# Interface edits in a minibinder against the thioesterase FadM

Target, the long-chain acyl-CoA thioesterase FadM from Pseudomonadota: MSSITHHHSIAIEPSDIDFMGHVNNANYLTWVQDAVVAHWQKFAPSEAVAAHLWVALKHEITYRKPAFLEDDVIAEVLLEKVHGARAFYSTVIRRGEEVLAEVQSSWCCIDADTLRPTRLAKDIVARFLGSKD

Starting design, an 83-residue minibinder: SRLFGVAERGDKRVEATLDDDGVLTLVANAVRAFPLFLRFAVEKVAELMSRADDRGEPDTSFDWKLRRTSAGQLVLVVTPVRN

This is the structural model for those sequences.
Amino acid sequence: MSSITHHHSIAIEPSDIDFMGHVNNANYLTWVQDAVVAHWQKFAPSEAVAAHLWVALKHEITYRKPAFLEDDVIAEVLLEKVHGARAFYSTVIRRGEEVLAEVQSSWCCIDADTLRPTRLAKDIVARFLGSKD
Amino acid sequence: SRLFGVAERGDKRVEATLDDDGVLTLVANAVRAFPLFLRFAVEKVAELMSRADDRGEPDTSFDWKLRRTSAGQLVLVVTPVRN
Repeated sequence: MSSITHHHSIAIEPSDIDFMGHVNNANYLTWVQDAVVAHWQKFAPSEAVAAHLWVALKHEITYRKPAFLEDDVIAEVLLEKVHGARAFYSTVIRRGEEVLAEVQSSWCCIDADTLRPTRLAKDIVARFLGSKD
Repeated sequence: SRLFGVAERGDKRVEATLDDDGVLTLVANAVRAFPLFLRFAVEKVAELMSRADDRGEPDTSFDWKLRRTSAGQLVLVVTPVRN
């Protein structure tokens, strides 16, 4: 059983570049969050997207190499597991074959009507982790 | 009841306790701690849901009752509900 990987293209703007001539490391956090949300929106049913909100609980980012304005940067996102109301994501930020950053994240699933933590239905989770009959 | 966690930011403090029946109580020292209170509540309830799954009880849900004491504290009581 293998997880579905999402490749999320990242647009770098001149305003992202700091005085050192590379992308500010804080932007990596924004990239990770956008990529994880895009992964969810791409693979979840539209009813599930409408019914759930997500709260980021933790990101652990290892910065390997800087990103520059001219780079074509991709975030590769996969859901590693769910446990209770939490979902655990792995994100690799790359430029071609080069790893720029490695990220481990946990998120809490929130019911959009009650605004309280909720478990994701098993059939929804299976769309991300691979399924068997 | 035993201590289940503490969140602090500046002079704001939220304490979580868990009793033998699995009832979670969060107490914030002032109403101005409400944003910290909500974030901490989400974290603690998510932890309790994970523990319920580990015990083979994934149908467990939680009832939330929020109140404010006469002393100005915020109190949230979260009670497990078997479905």

The site on FadM comprises a largely nonpolar strand surface (Val55 to Leu57, Cys108 and Ile110), a more polar turn (His83 to Arg86) and a loop (Leu115 to Arg119). The binder lays its first helix across these features, while its residues 58 to 64 run beside the target loop. Every structure and binding effect described here is computed by structure prediction rather than measured.

Each candidate applies its edits, always to binder residues, on the best design so far.

## The helix across the strands and turn

Val42Met/Ala46Tyr gives a large predicted loss relative to the starting design. Originally, binder Val42 rests against target Cys108 and Ile110, and binder Ala46 against target Arg86. The candidate cannot be placed reliably, so its contacts are unknown. Added bulk may keep the helix from seating, though the two edits cannot be judged separately.

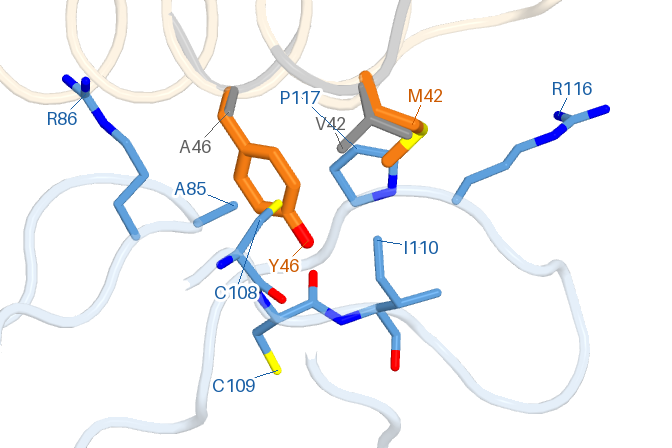
Val42Met/Ala46Tyr is overlaid on the earlier pose near target Arg86, Cys108 and Ile110, with old side chains gray, new ones orange and target residues blue. These views use one predicted model apiece and draw its polar contacts as dashes; the text counts only contacts that most of the models share.

With Arg39Phe/Ser50Glu, computed binding goes down. Binder Arg39 had hydrogen-bonded to the backbone of target Ala56 and Leu57, and binder Ser50 to target His83 and Arg86. No dependable arrangement emerges for the candidate. A phenylalanine side chain cannot donate such bonds, and glutamate may be too long to stand in for serine.

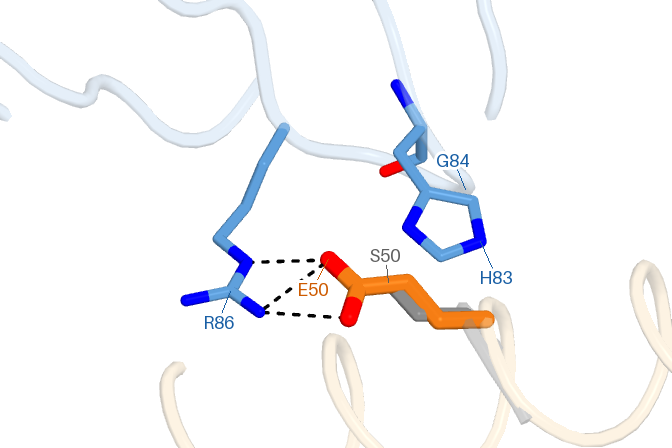
Ser50Glu is shown beside target His83, Gly84 and Arg86.

Arg39Lys/Asp53Glu/Asp54Asn is inferior by the score. Besides the bonds from position 39, it puts at risk those from binder Asp53 to the target's Gly84 backbone and Arg119, and from binder Asp54 to target His83. The new binding mode is uncertain, but even conservative edits can upset polar contacts that depend on exact reach.

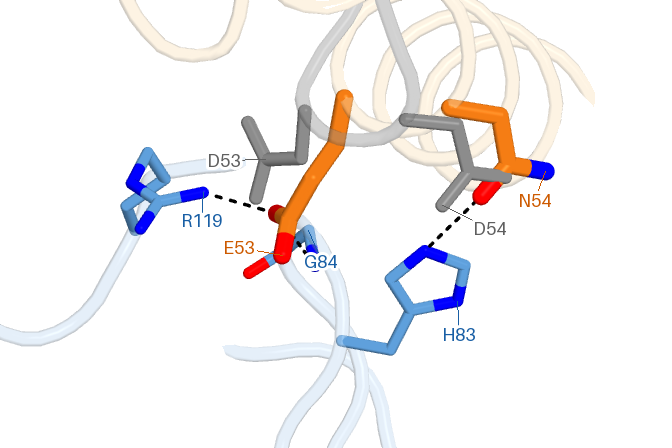
Asp53Glu and Asp54Asn appear with target His83, Gly84 and Arg119.

Arg39His/Val45Thr brings a predicted gain and is carried forward. Histidine gives up arginine's backbone bonds and only grazes target Val55 to Leu57, while threonine lies against target Pro117 as valine did. Elsewhere, binder Val42 now reaches target Val55, and binder Asp63 forms a salt bridge with target Arg116. The benefit may therefore come from a subtle resettling of the interface.

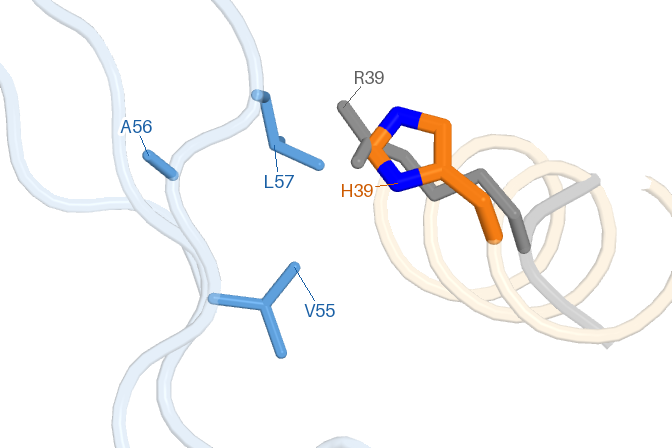
Arg39His is shown against target Val55, Ala56 and Leu57.

His39Lys/Arg51Glu/Phe62Tyr is predicted to be tolerated, with no clear change, and is not kept. Lysine, like histidine, only skims the target strand. Binder position 51 has no lasting target contact with either charge, and either ring at position 62 merely brushes target Arg116. Exchanging such marginal contacts plausibly matters little.

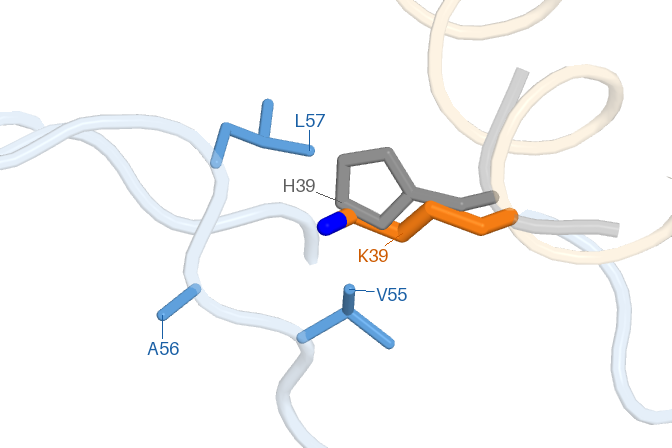
His39Lys is shown beside target Val55, Ala56 and Leu57.

For Ala46Tyr/Ser50Gln/Thr60Glu, predicted affinity is much lower. Beforehand, the binder's small Ala46 and Ser50 both meet target Arg86, and its Thr60 bonds to target Arg119 through the main chain. The candidate has no trustworthy placement. A main-chain bond can survive a change of side chain, so crowding at 46 or 50 seems the likelier cause.

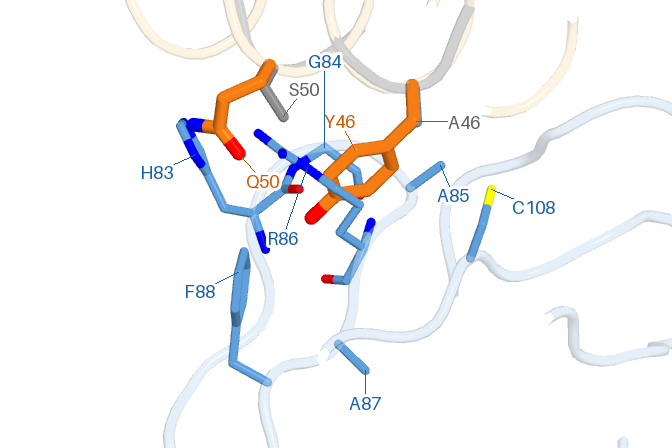
Ala46Tyr and Ser50Gln are overlaid on the earlier pose, among target His83 to Phe88 and Cys108.

His39Phe/Val42Trp/Ser50Asp leaves computed binding about level, and the best design so far stands. Phenylalanine settles against target Val55 and Leu57. Tryptophan trades target Cys108 for Pro117 and donates a hydrogen bond to the Leu115 backbone. Aspartate forms a salt bridge with target Arg86 but lacks serine's bond to the His83 backbone, and binder Met49 loses its main-chain bond to target Arg119. These gains and losses may cancel.

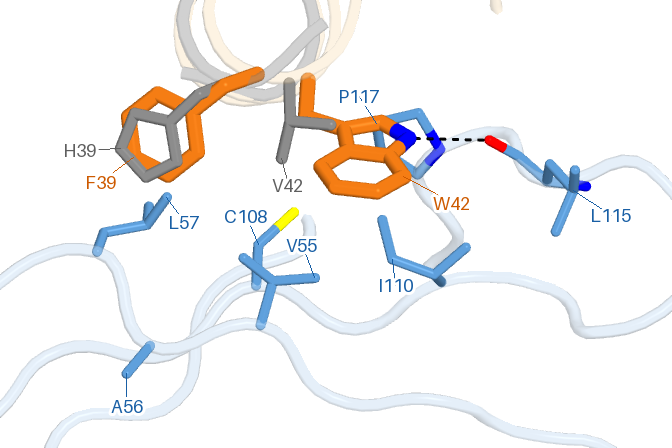
Val42Trp and His39Phe appear with target Val55, Leu57, Ile110, Leu115 and Pro117.

Lys12Asp/Ser50Thr/Asp53Glu is predicted to be severely damaging. Binder position 12 makes no stable target contact before or after, and threonine preserves most of serine's bonds. Glutamate at 53 keeps the bond to the target's Gly84 backbone, but leans on His83 and no longer pairs with Arg119. That missing salt bridge is a plausible cause, although the other edits may contribute.

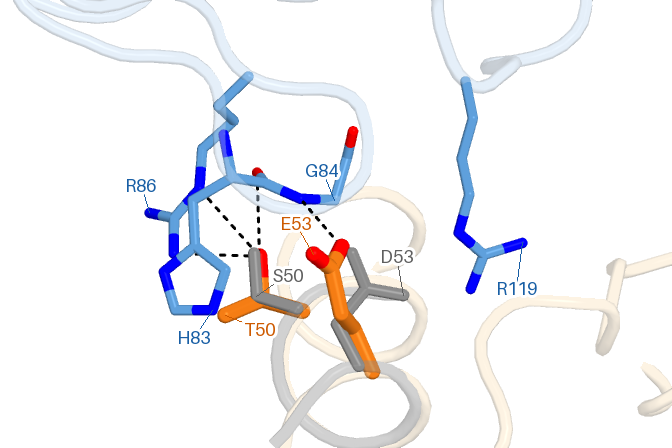
Ser50Thr and Asp53Glu are shown with target His83, Gly84, Arg86 and Arg119.

## The edge along the target loop

Computed binding goes up with Val42Tyr/Thr60Glu, which becomes the best design so far. Tyrosine retains valine's contacts with target Val55, Cys108 and Ile110, extends to Pro117 and hydrogen-bonds to the Leu115 backbone. A ring tipped with a hydroxyl seems well suited to a nonpolar patch bordered by exposed main chain. Binder Glu60 keeps the main-chain bond to target Arg119, and its charge may complement this basic loop, though no salt bridge appears.

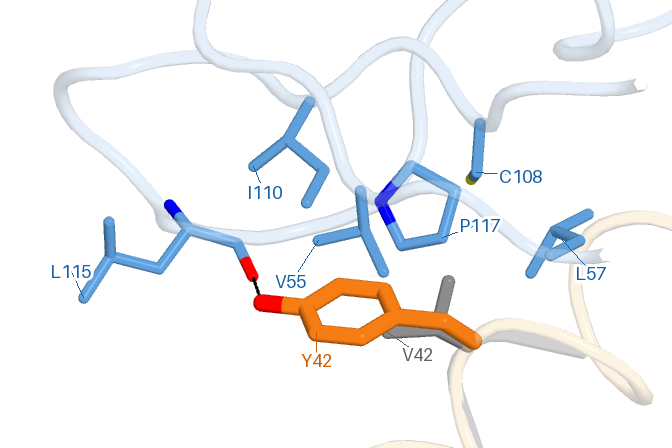
Val42Tyr is shown among target Val55, Cys108, Ile110, Leu115 and Pro117.

Leu38Tyr/Glu60Thr results in a predicted loss. Neither leucine nor tyrosine at binder position 38 engages the target consistently here, and position 60 holds its main-chain bond to target Arg119 either way. The contacts do not explain the result, though removing a negative charge near the target's arginines could play a part.

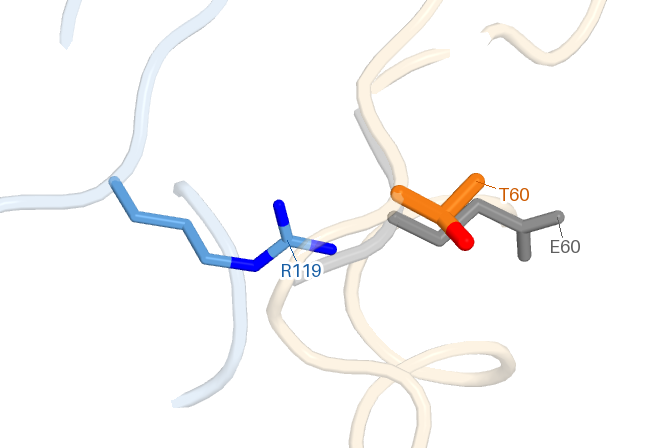
Glu60Thr is shown next to target Arg119.

## The middle of the helix and the flanking strand

Ala46Ser/Phe62Gln is far inferior by the score. Serine adds a hydrogen bond to target Arg86, and the main chain of binder Gln62 bonds to target Arg116, which phenylalanine had hardly reached. However, the binder shifts: its Ser50 loses the bond to target Arg86, and its Pro58 and Glu60 both release target Arg119. The new bonds appear to come at the expense of a more valuable network.

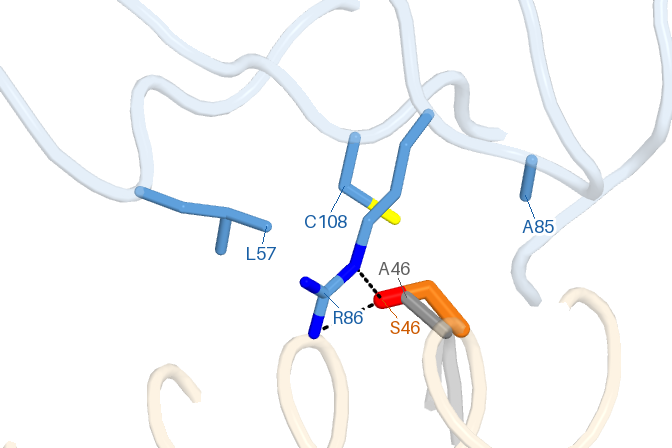
Ala46Ser appears with target Leu57, Ala85, Arg86 and Cys108.

After His39Phe/Ser50Glu/Pro80Arg, computed binding drops sharply. Phenylalanine contacts target Leu57, as histidine does in the best design so far, and binder position 80 has no regular target partner in either form. Glutamate gains a salt bridge with target Arg86 but forfeits the hydrogen bonds between binder Ser50 and target His83. This suggests that charge pairing cannot make up for a poorer fit at the turn.

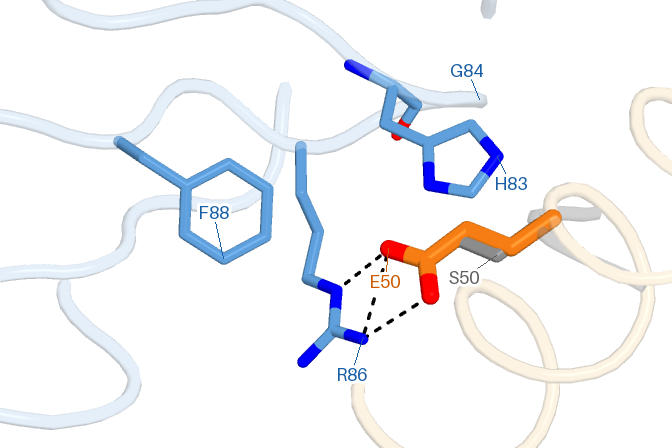
Ser50Glu is shown with target His83, Gly84, Arg86 and Phe88.

Predicted affinity is lower for Thr45Trp/Trp64Asn. Binder Trp64 had covered target Arg116 and Pro117, whereas asparagine makes only a glancing contact with Arg116. The new tryptophan at 45 touches both target residues, where threonine touched only Pro117, yet a ring supplied from the helix apparently does not replace the one on the strand.

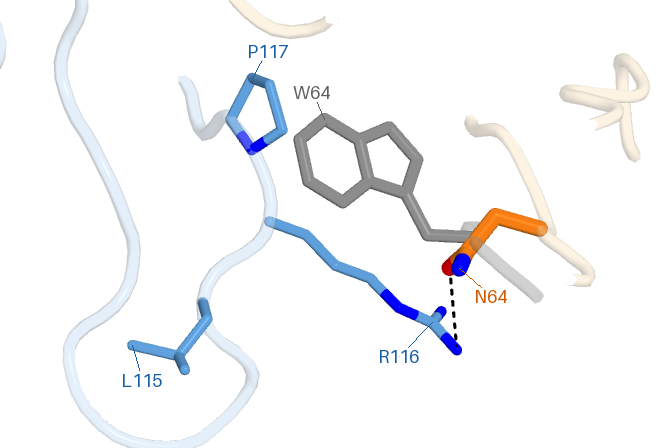
Trp64Asn is shown beside target Leu115, Arg116 and Pro117.

Ser50His/Asp63Trp produces a large predicted loss. The edits remove the binder's serine hydroxyl from target His83 and Arg86, and the carboxylate that paired with target Arg116. The resulting complex is too uncertain to interpret. Replacing either small polar residue with a ring could be responsible.

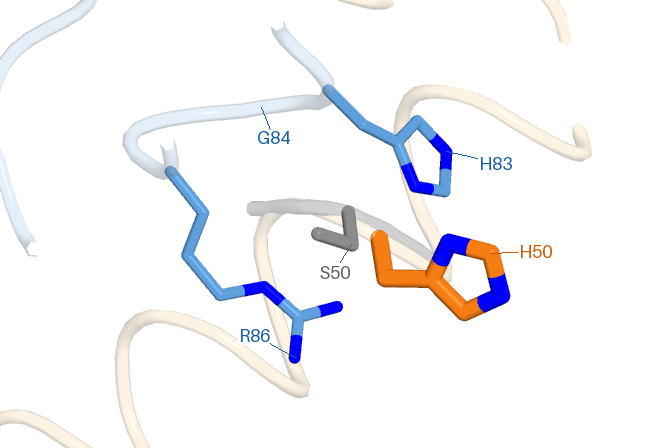
Ser50His is overlaid on the earlier pose near target His83, Gly84 and Arg86.

Ala46Met/Glu60Val is predicted to be highly damaging. Methionine reaches target Leu57, Cys108 and Pro117 instead of alanine's partner Arg86, while valine preserves the main-chain bond to target Arg119. Along the binder helix, His39 loses target Leu57, Tyr42 loses target Val55, and Ser50 loses its bond to the target's His83 backbone. Methionine may be wedging its neighbours away, and the lost charge at 60 may add to the cost.

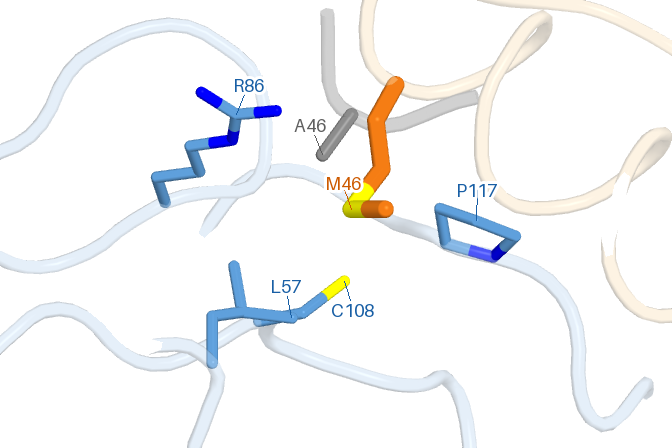
Ala46Met appears among target Leu57, Arg86, Cys108 and Pro117.

## The helix from target Leu115 to the turn

Leu38Tyr/Tyr42Val/Ser61Thr is superior by the score, and all three edits are carried forward. Binder Tyr38 lies against target Leu115 and takes over the backbone hydrogen bond from position 42, where valine still contacts target Val55, Cys108, Ile110 and Pro117. Binder Thr61 remains peripheral, as serine was. The binder's His39 exchanges contact with target Leu57 for a bond to the Ala56 backbone, and its Ser50 no longer rests on target His83. Tyr38 found no stable contact when Tyr42 was present, so the two tyrosines may compete for one spot.

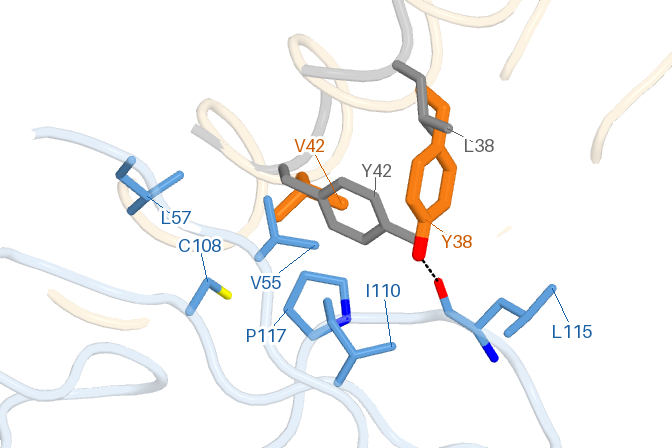
Tyr42Val and Leu38Tyr are shown with target Val55, Cys108, Ile110, Leu115 and Pro117.

With Tyr38Ile/Val42Ile, predicted affinity is far lower. Isoleucine at 38 has no hydroxyl and loses hold of target Leu115, while isoleucine at 42 keeps target Cys108, Ile110 and Pro117 but misses Val55. The bond from binder His39 to target Ala56 also disappears. Leaving the target's Leu115 backbone without a partner probably accounts for part of the loss.

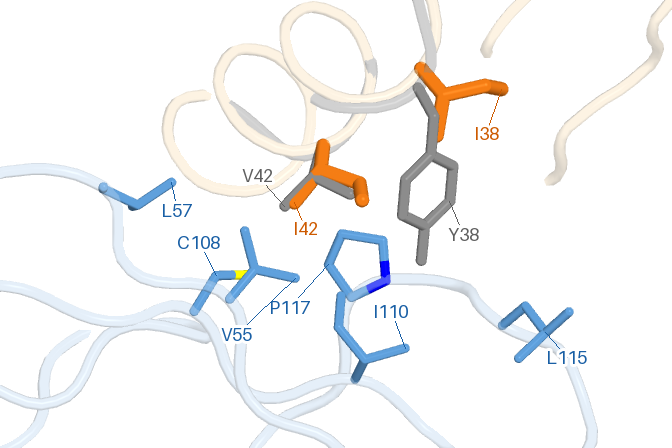
Val42Ile and Tyr38Ile appear with target Val55, Cys108, Ile110, Leu115 and Pro117.

Lys12Phe/His39Phe/Ser50Asp sends computed binding down. Binder position 12 again makes no lasting target contact. Phenylalanine at 39 replaces the hydrogen bond to target Ala56 with nonpolar contact on Val55 and Leu57. Aspartate turns serine's bond with target Arg86 into a salt bridge and adds contact with His83. The contacts offer no clear explanation, although the lost Ala56 bond or the cost of partly burying a carboxylate may matter.

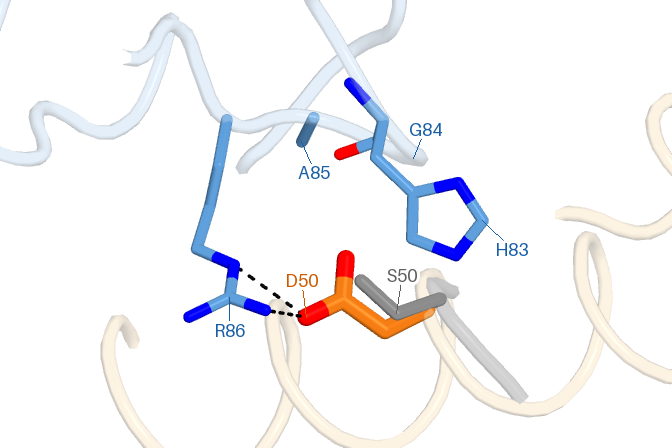
Ser50Asp is shown beside target His83, Gly84, Ala85 and Arg86.

## The interface as a whole

The best design overall comes from the Leu38Tyr/Tyr42Val/Ser61Thr candidate. It differs from the start by Leu38Tyr/Arg39His/Val45Thr/Thr60Glu/Ser61Thr, its predicted affinity is much higher, and its interface is modelled with confidence.

Final sequence: SRLFGVAERGDKRVEATLDDDGVLTLVANAVRAFPLFYHFAVEKTAELMSRADDRGEPDETFDWKLRRTSAGQLVLVVTPVRN

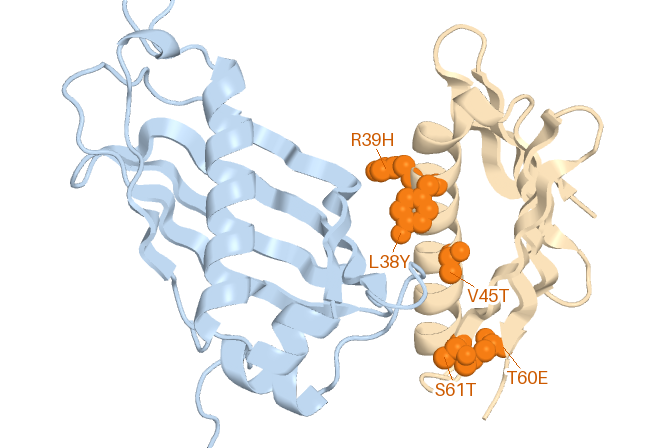
The whole final complex is shown with the target pale blue, the binder pale orange and side chains that differ from the start as orange spheres.

At the target's strand surface, the predictions favor nonpolar packing from binder position 42 and a single tyrosine that bonds to the nearby Leu115 backbone. The best combination is binder Tyr38 with Val42, alongside His39 bonded to the backbone of target Ala56.

At the target's turn, they favor small side chains, with binder Ala46 and Ser50 against target Arg86. Every candidate that replaces Ala46 shows a large predicted loss, and none that replaces Ser50 gains, although these edits always come with others. Short acidic residues complete this region: binder Asp54 bonds to target His83, and binder Asp53 links target Gly84 and Arg119.

Along the target loop, the favored binder covers Pro117 with its own Thr45, Met49 and Trp64. Its Asp63 and the main chain of Phe62 hold target Arg116, while the main chain of its Met49, Pro58 and Glu60 holds target Arg119. The predictions argue against adding bulk at binder positions 46 and 50, giving up the salt bridges from Asp53 and Asp63, removing the Trp64 ring, or gaining a local contact that displaces its neighbours.